Interviewer: The target is CB076 protein from Eutheria: MAAKEVTITVRLIRSFEHRNFKPVVYHGINLDQTVKEFIVFLKQDVLLRTNLPPPLRNYKYDKLKIIHQAHKAKTNELVLSLEDDDRLLLKEDSTLRAAGIANETEIAFFCEEDYKKYKANPISSW

The starting antibody Fv, numbered sequentially along its heavy (H:) and light (L:) chains, is: VH: QVQLVQSGAEVKKPGASVKVSCKASGYAFTALRINWMRQAPGQGLEWMGWIFAGNRRIKYADKFQGRVTFTLDTSISTAYMELSRLRSDDTAVYYCARPDETILIIAYWGQGTLVTVSS VL: DVVMTQSPLSLPVTLGQPASISCRSSQSVTESDELTPLHWYLQKPGQSPQLLIYKASNRASGVPDRFSGSGSGTDFTLKISRVEAEDVGVYYCMQDLEPRGTFGQGTKLEIK

Structure prediction before any mutation:
């Protein structure tokens, strides 16, 4: 089977509270890999991106969540919608295809620990 | 257990090419870079470059640019290093190595492949 | 090109005594976010290199606590608090700050 290669955007979220994030575009992504394998790939790739500031390169990203288009339109102020985790958080043992990733999907890459802290007390710094 | 198994020793004449294989066992082949190093007899380690299996990005050390080629066969989890226009000072043990998937630092090395270049 | 310079190149040590190996880089390898991609490897006789210390000061899995690393910027040190017979080999520092790596020349540790 020829790889179903897609282009996706990964939003690297360094801080939810301080809204520190940057998008990175990835071309040629094989949807038949597992989420776990993809997370390792992203960690390795981000370290190599010398055009990213060091705080964004060296952060402990470990979780992926789909950024739904409807959420983007309605939550312009949020780095990442806090809704629908059970549907939009990617399970490590799934393939990207099974997790719902397709061409032009945008996903957030972040630290789960920091996400949980923010979700429990979603107060942005001024 | 992660293993990197390299092809056997080779003897080549000056001007020839050599292609060394490195078969990775495991399930993370496309997620991590494969690095290539060499070590001439009695000398230190020398980094030759890497290939990133996931997107086939490649970096060659400047010294080897134009003479070395890295390729992959992902269907058998194997990386290849080909060095052309061999000289006697290319005699070395050639290593493949890859990062640990947790710390992302080179930690797993192949057993080495001796390439001898002599007339 | 980042040049890594090790000192000494030859290190005869009496069993049970401490040992210290210096590694200097031609430019800083410390990132502003405290990331320092400076690693130490040991190559025992007849073996492939093994990782000892990563990111200047972190011991790799299975490495005895008599090994420690320190330093930042351009100056780094590997210390062995008490040398044992199995510590014989060549020690290399390595940087991978850029997408390309550089090894030091190596320090051969021998029991005297």
């Amino acid at each position: 089977m020829a790889a179903k290669e897609v282009t996706i955007t990964v939003r690297l979220i360094r801080s939810f509270e301080h809204r520190n994030f940057k998008p990175v575009v990835y071309h040629g992504i094989n949807l038949d890999q597992t989420v776990k394998e993809f997370i390792v790939f992203l960690k390795q790739d981000v370290l190599l991106r010398t055009n990213l500031p060091p705080p964004l390169r060296n952060y402990k990203y470990d979780k992926l969540k789909i950024i739904h288009q409807a959420h983007k339109a309605k939550t312009n102020e949020l780095v990442l919608s806090l809704e629908d985790d059970d549907r939009l958080l990617l399970k490590e043992d799934s393939t990207l295809r099974a997790a719902g990733i397709a061409n032009e999907t945008e996903i957030a890459f972040f630290c789960e620990e920091d996400y949980k802290k923010y979700k429990a007390n979603p107060i942005s710094s001024w | 257990q992660v293993q990197l198994v390299q092809s056997g020793a080779e003897v080549k004449k000056p001007g020839a090419s050599v292609k060394v294989s490195c078969k990775a066992s495991g399930y993370a082949f496309t997620a991590l870079r494969i690095n290539w190093m060499r070590q001439a007899p009695g000398q230190g380690l020398e980094w030759m470059g890497w290939i990133f299996a996931g997107n086939r990005r490649i970096k060659y050390a400047d010294k080897f640019q134009g003479r070395v080629t890295f390729t992959l066969d992902t269907s058998i989890s194997t990386a290849y290093m080909e060095l052309s226009r061999l000289r006697s000072d290319d005699t070395a043990v050639y290593y493949c190595a890859r990062p640990d998937e947790t710390i992302l630092i080179i930690a797993y090395w192949g057993q080495g492949t001796l390439v001898t270049v002599s007339s | 090109d980042v040049v890594m310079t090790q000192s000494p190149l030859s290190l005869p040590v009496t069993l049970g005594q401490p040992a210290s190996i210096s590694c200097r880089s031609s430019q800083s390898v410390t990132e502003s976010d405290e990331l320092t991609p400076l690693h130490w490897y040991l190559q025992k006789p007849g073996q492939s290199p093994q990782l000892l210390i990563y990111k200047a000061s972190n011991r790799a899995s299975g490495v005895p606590d008599r090994f420690s690393g320190s330093g930042s910027g351009t100056d780094f040190t590997l210390k062995i608090s008490r040398v044992e017979a199995e510590d014989v080999g060549v020690y290399y520092c390595m940087q991978d700050l850029e997408p390309r790596g550089t090894f030091g020349q190596g320090t051969k540790l021998e029991i005297k």

Designer: All structures and binding effects here are computed predictions rather than measurements.

Interviewer: H:Glu101 touches target Val40, and L:Glu31 forms a salt bridge with target Arg57. Does H:Glu101Val + L:Glu31Tyr weaken binding?

Designer: Yes, severely, in the prediction. No reliable bound arrangement emerges. Losing the salt bridge may matter, but the two effects can't be separated.

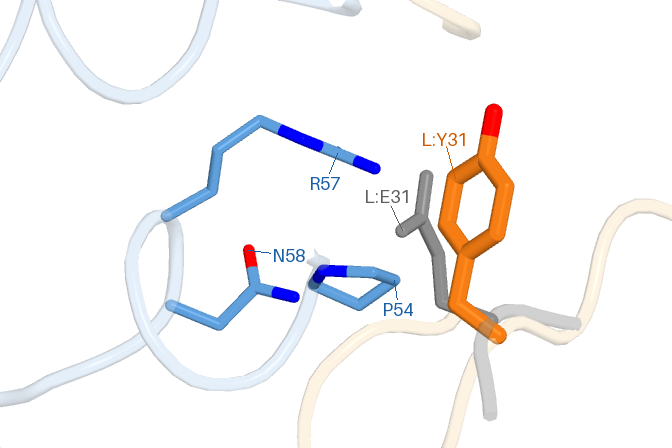
L:Glu31Tyr overlaid on the earlier pose, with the old side chain gray, the new one orange, and target Pro54, Arg57 and Asn58 blue. In every panel, a dashed line is a polar contact in that particular model; only those that persist from model to model count as bonds in the text.

Interviewer: H:Trp50 rests against target Leu48. Verdict on H:Trp50Gly?

Designer: Predicted to be very detrimental. The antibody has no convincing placement, probably because glycine removes the broad ring covering that leucine.

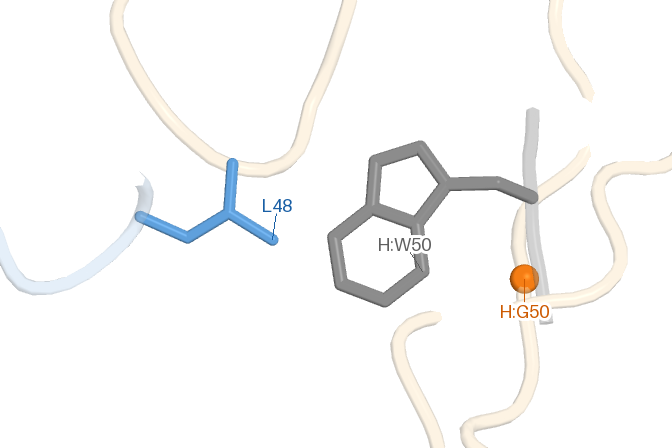
H:Trp50Gly beside target Leu48.

Interviewer: H:Leu104 lies against target Lys43 and Leu47. How does binding shift with H:Leu104Asp + L:Glu31Leu, which also replaces the salt-bridging glutamate?

Designer: Computed binding drops steeply, leaving the pose uncertain. A charge on a greasy patch and the missing bridge could both contribute.

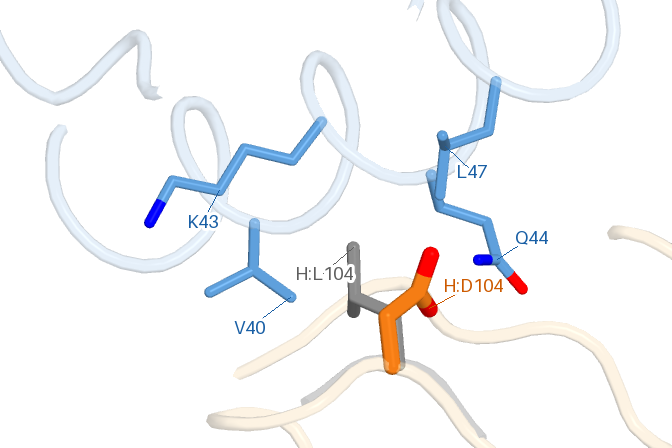
H:Leu104Asp overlaid on the earlier pose, near target Lys43 and Leu47.

Interviewer: Does changing that leucine alone, with H:Leu104Gly, weaken or strengthen the grip?

Designer: It greatly weakens the predicted grip, again without a dependable pose. The leucine's hydrophobic contact appears important in its own right.

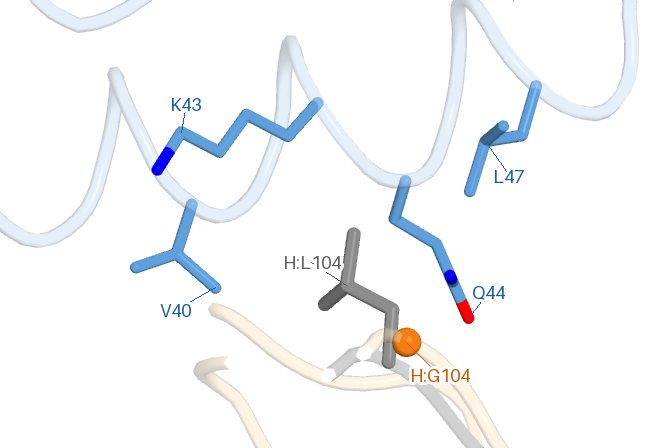
H:Leu104Gly overlaid on the earlier pose, near target Lys43 and Leu47.

Interviewer: H:Arg33 hydrogen-bonds to target Gln44 and touches Leu48, while L:Asp33 has no steady contact. Does H:Arg33Phe + L:Asp33Met weaken binding?

Designer: Yes, the expected loss is large, and no clear complex forms. A rigid ring may fit poorly beside target Gln44, though the methionine could share the blame.

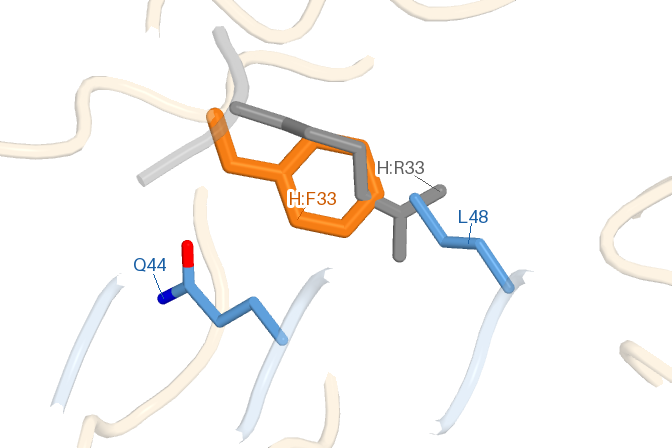
H:Arg33Phe with target Gln44 and Leu48.

Interviewer: H:Phe52 contacts Phe41, Gln44, Asp45 and Leu48 on a target helix. Verdict on H:Phe52Leu?

Designer: Beneficial in the prediction, so this becomes the best design so far. Leucine keeps those contacts except Leu48. H:Arg57 gains a hydrogen bond to the backbone of target Asp45, and L:Glu98 meets target Thr50. The smaller side chain may let neighbouring loops settle closer.

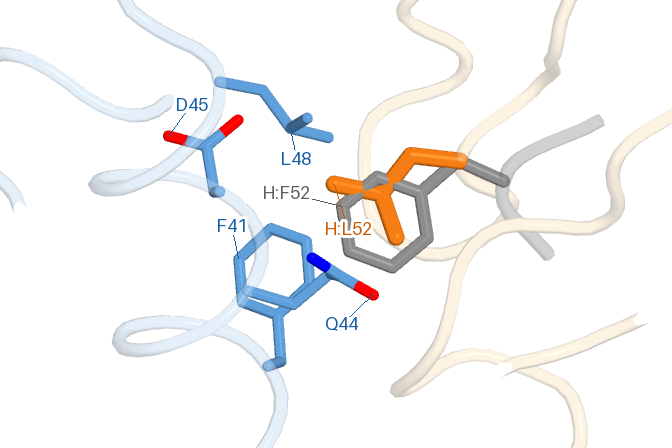
H:Phe52Leu with target Phe41, Gln44, Asp45 and Leu48.

Interviewer: H:Gly54 grazes target Gly28 and Phe41, while H:Asn55 touches Phe41 and hydrogen-bonds to target Asp45. How does binding shift, if at all, with H:Gly54Glu + H:Asn55Leu?

Designer: Sharply downward, as modelled. The glutamate bonds to target Gln33 and the leucine reaches target Gly28 and Ile29, but the Asp45 bond disappears. H:Trp50 loses target Leu48, and H:Leu52 loses target Gln44 and Asp45. The new contacts seem a poor trade for that hold on the helix.

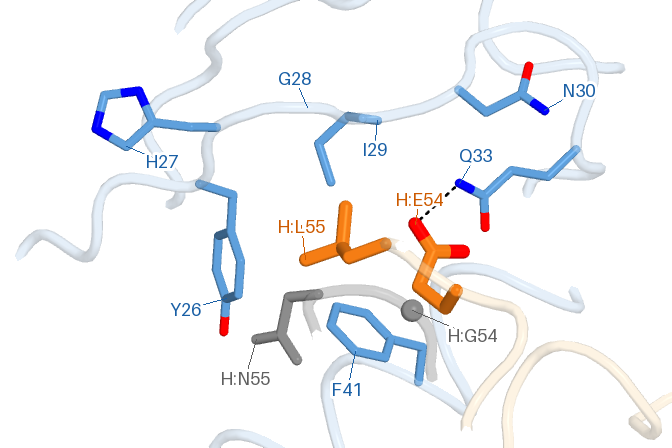
H:Gly54Glu + H:Asn55Leu with target Gly28, Ile29, Gln33 and Phe41.

Interviewer: H:Arg33 now leans on target Gln44 and Leu48, and L:Leu35 on target Asn58. Does H:Arg33Ala + L:Leu35Val weaken or strengthen the grip?

Designer: It strengthens the computed grip, and both mutations join H:Phe52Leu in the best design so far. Alanine touches target Gln44 with a backbone hydrogen bond, and valine retains Asn58. L:Asp33 now meets target Pro54 and Pro55 and bonds to Asn58. Less bulk may allow closer seating, though neither mutation can take sole credit.

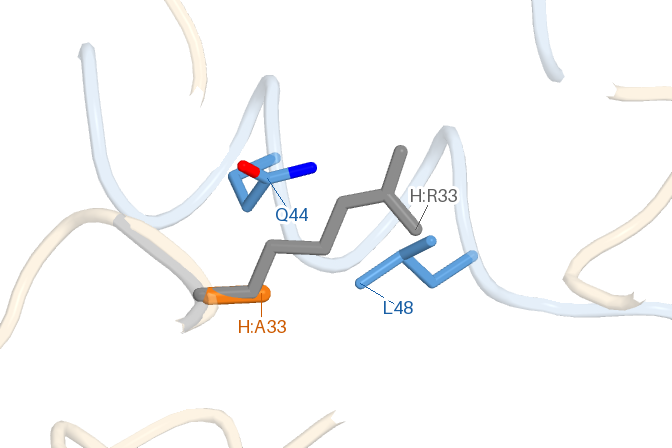
H:Arg33Ala with target Gln44 and Leu48.

Interviewer: H:Asn55 holds target Phe41 and Asp45, and L:Pro99 touches target Thr50. Does H:Asn55Ser + L:Pro99Gly weaken binding?

Designer: No, predicted binding looks unaffected, and neither is kept. Serine preserves the Phe41 contact and Asp45 hydrogen bond, which probably explains its tolerance. Glycine only brushes target Leu48.

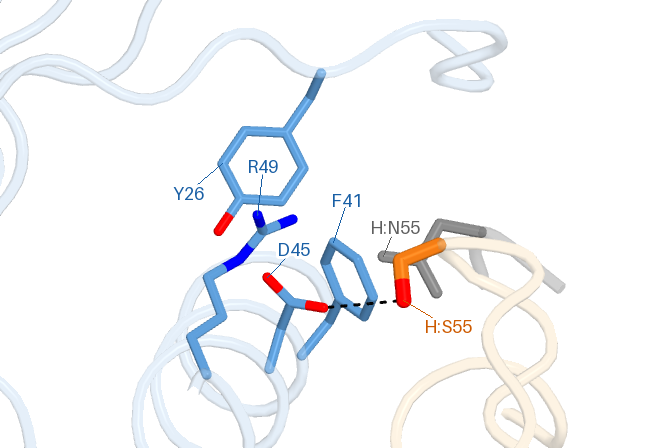
H:Asn55Ser with target Tyr26, Phe41, Asp45 and Arg49.

Interviewer: H:Ala31 sits against target Val40 and Phe41, while L:Ser32 skims target Pro54 and Pro55. Verdict on H:Ala31Arg + L:Ser32Thr?

Designer: Detrimental, by the computation. Arginine adds a salt bridge to target Glu37, and threonine still skims the prolines, but L:Asp33 loses its contact with target Pro54 and its bond to Asn58. Those losses may outweigh the bridge.

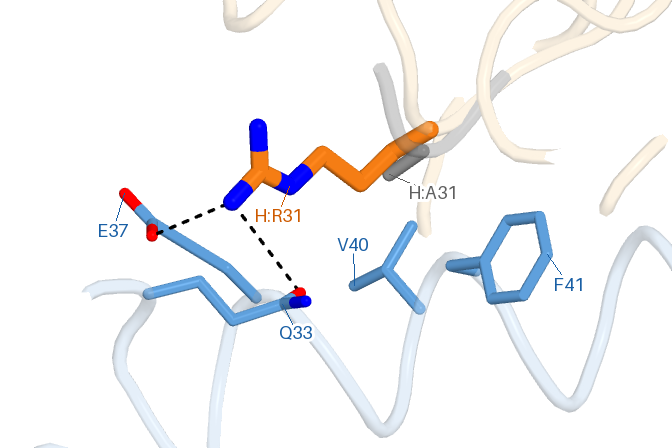
H:Ala31Arg with target Glu37, Val40 and Phe41.

Interviewer: H:Ala31Tyr + H:Leu52Phe changes that same alanine and the leucine touching target Phe41, Gln44 and Asp45. Which way does binding shift, if any?

Designer: Far downward, in the prediction. Tyrosine bonds to target Glu37 but leaves Val40, and phenylalanine regains target Leu48. Meanwhile L:Glu31 loses its salt bridge and L:Asp33 both prolines. Extra heavy-chain bulk may tip the light chain away.

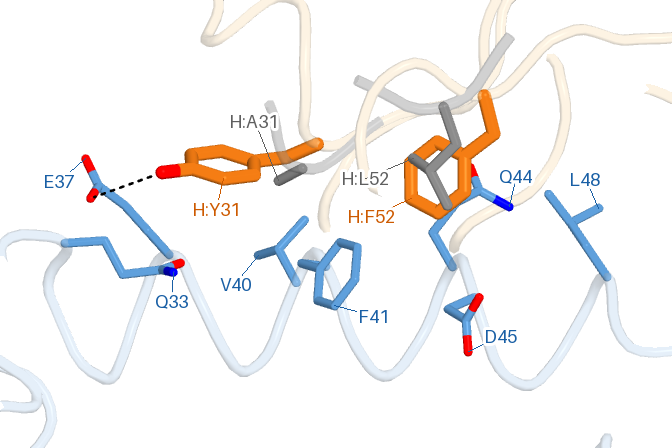
H:Ala31Tyr + H:Leu52Phe with target Glu37, Val40, Phe41 and Leu48.

Interviewer: L:Asp33 contacts target Pro54, Pro55 and Asn58. Does L:Asp33Tyr loosen or tighten the grip?

Designer: Neither, the modelled grip is essentially unchanged, so aspartate stays. Tyrosine touches only target Pro55. Perhaps ring against ring compensates, or the lost contacts contribute little.

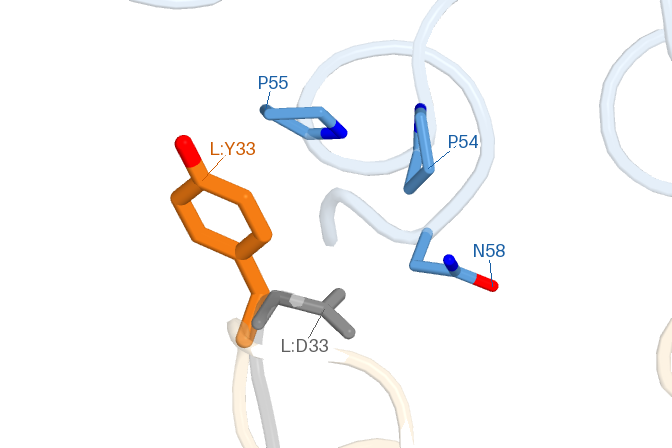
L:Asp33Tyr with target Pro54, Pro55 and Asn58.

Interviewer: Take H:Ala31, on target Val40 and Phe41, with H:Asn55, on target Phe41 and Asp45. Does H:Ala31Val + H:Asn55Ser weaken binding?

Designer: No, this mutant is expected to bind about equally and isn't adopted. Both residues keep those contacts and valine adds target Glu37, although H:Ala33 stops resting against target Gln44. Modest size changes seem to fit.

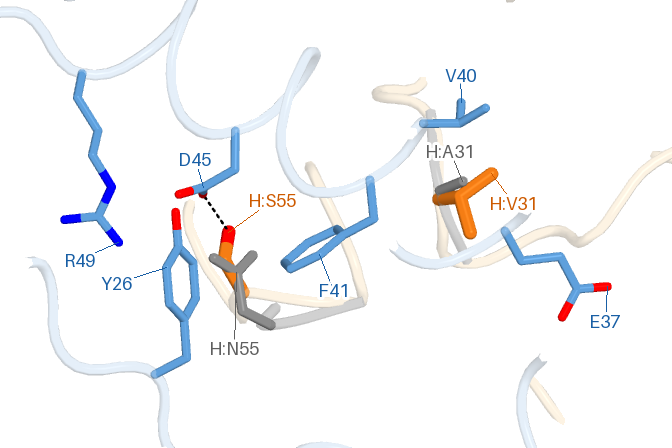
H:Ala31Val + H:Asn55Ser with target Glu37, Val40, Phe41 and Asp45.

Interviewer: H:Glu101 now hardly reaches target Val40. Verdict on H:Glu101Arg?

Designer: Neutral, as predicted, so glutamate remains. Arginine contacts Val40 but approaches the target's positive Lys36. Packing and repulsion may cancel, or the position may matter little.

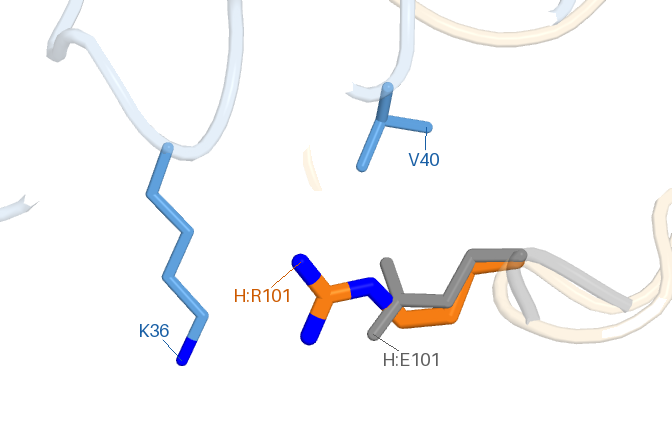
H:Glu101Arg with target Lys36 and Val40.

Interviewer: H:Leu104 still covers target Lys43 and Leu47. How does binding shift with H:Leu104Ala?

Designer: Computed binding falls a long way. Alanine scarcely reaches Leu47, and L:Asp33 loses target Pro54. Like glycine and aspartate, alanine probably lacks the nonpolar bulk this patch needs.

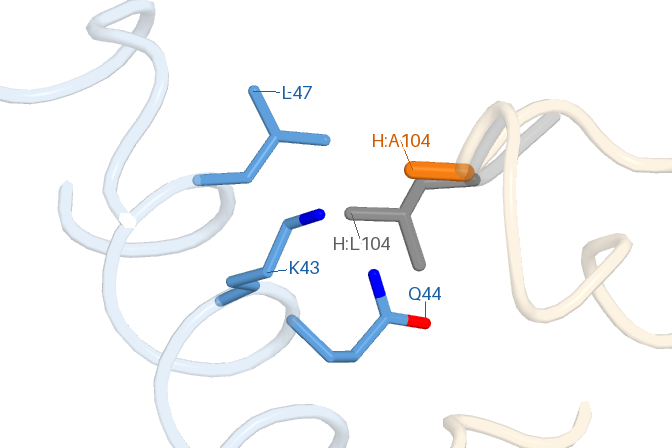
H:Leu104Ala with target Lys43, Gln44 and Leu47.

Interviewer: Which design is best overall?

Designer: The mutant carrying H:Arg33Ala + H:Phe52Leu + L:Leu35Val, predicted to bind far better than the start, with a confidently modelled interface: VH: QVQLVQSGAEVKKPGASVKVSCKASGYAFTALAINWMRQAPGQGLEWMGWILAGNRRIKYADKFQGRVTFTLDTSISTAYMELSRLRSDDTAVYYCARPDETILIIAYWGQGTLVTVSS VL: DVVMTQSPLSLPVTLGQPASISCRSSQSVTESDEVTPLHWYLQKPGQSPQLLIYKASNRASGVPDRFSGSGSGTDFTLKISRVEAEDVGVYYCMQDLEPRGTFGQGTKLEIK

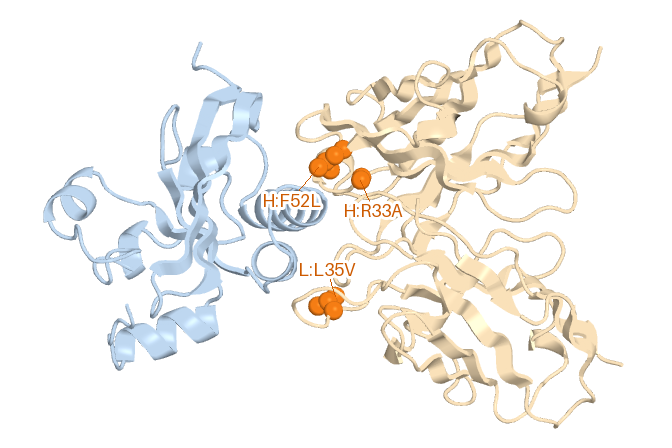
The final complex, with the target pale blue, the binder pale orange, and side chains differing from the start as orange spheres.

Interviewer: What does this target want from a binder?

Designer: The predictions favor hydrophobic cover for its helix: a large ring at H:Trp50 against target Leu48, and a full-sized aliphatic side chain at H:Leu104 against target Lys43 and Leu47. Nearby they favor compact residues, with leucine over phenylalanine at H:52. Paired mutations suggest alanine at H:33 alongside valine at L:35, alanine or valine at H:31, and asparagine or serine at H:55 to hydrogen-bond with target Asp45.

The salt bridge from L:Glu31 to target Arg57 looks worth keeping, although no mutant isolates it, while H:101 and L:33 each tolerate a very different side chain. Avoid shrinking the two hydrophobic anchors, and avoid adding bulk at H:31, H:33 or H:52, where extra contacts can come with weaker predicted binding.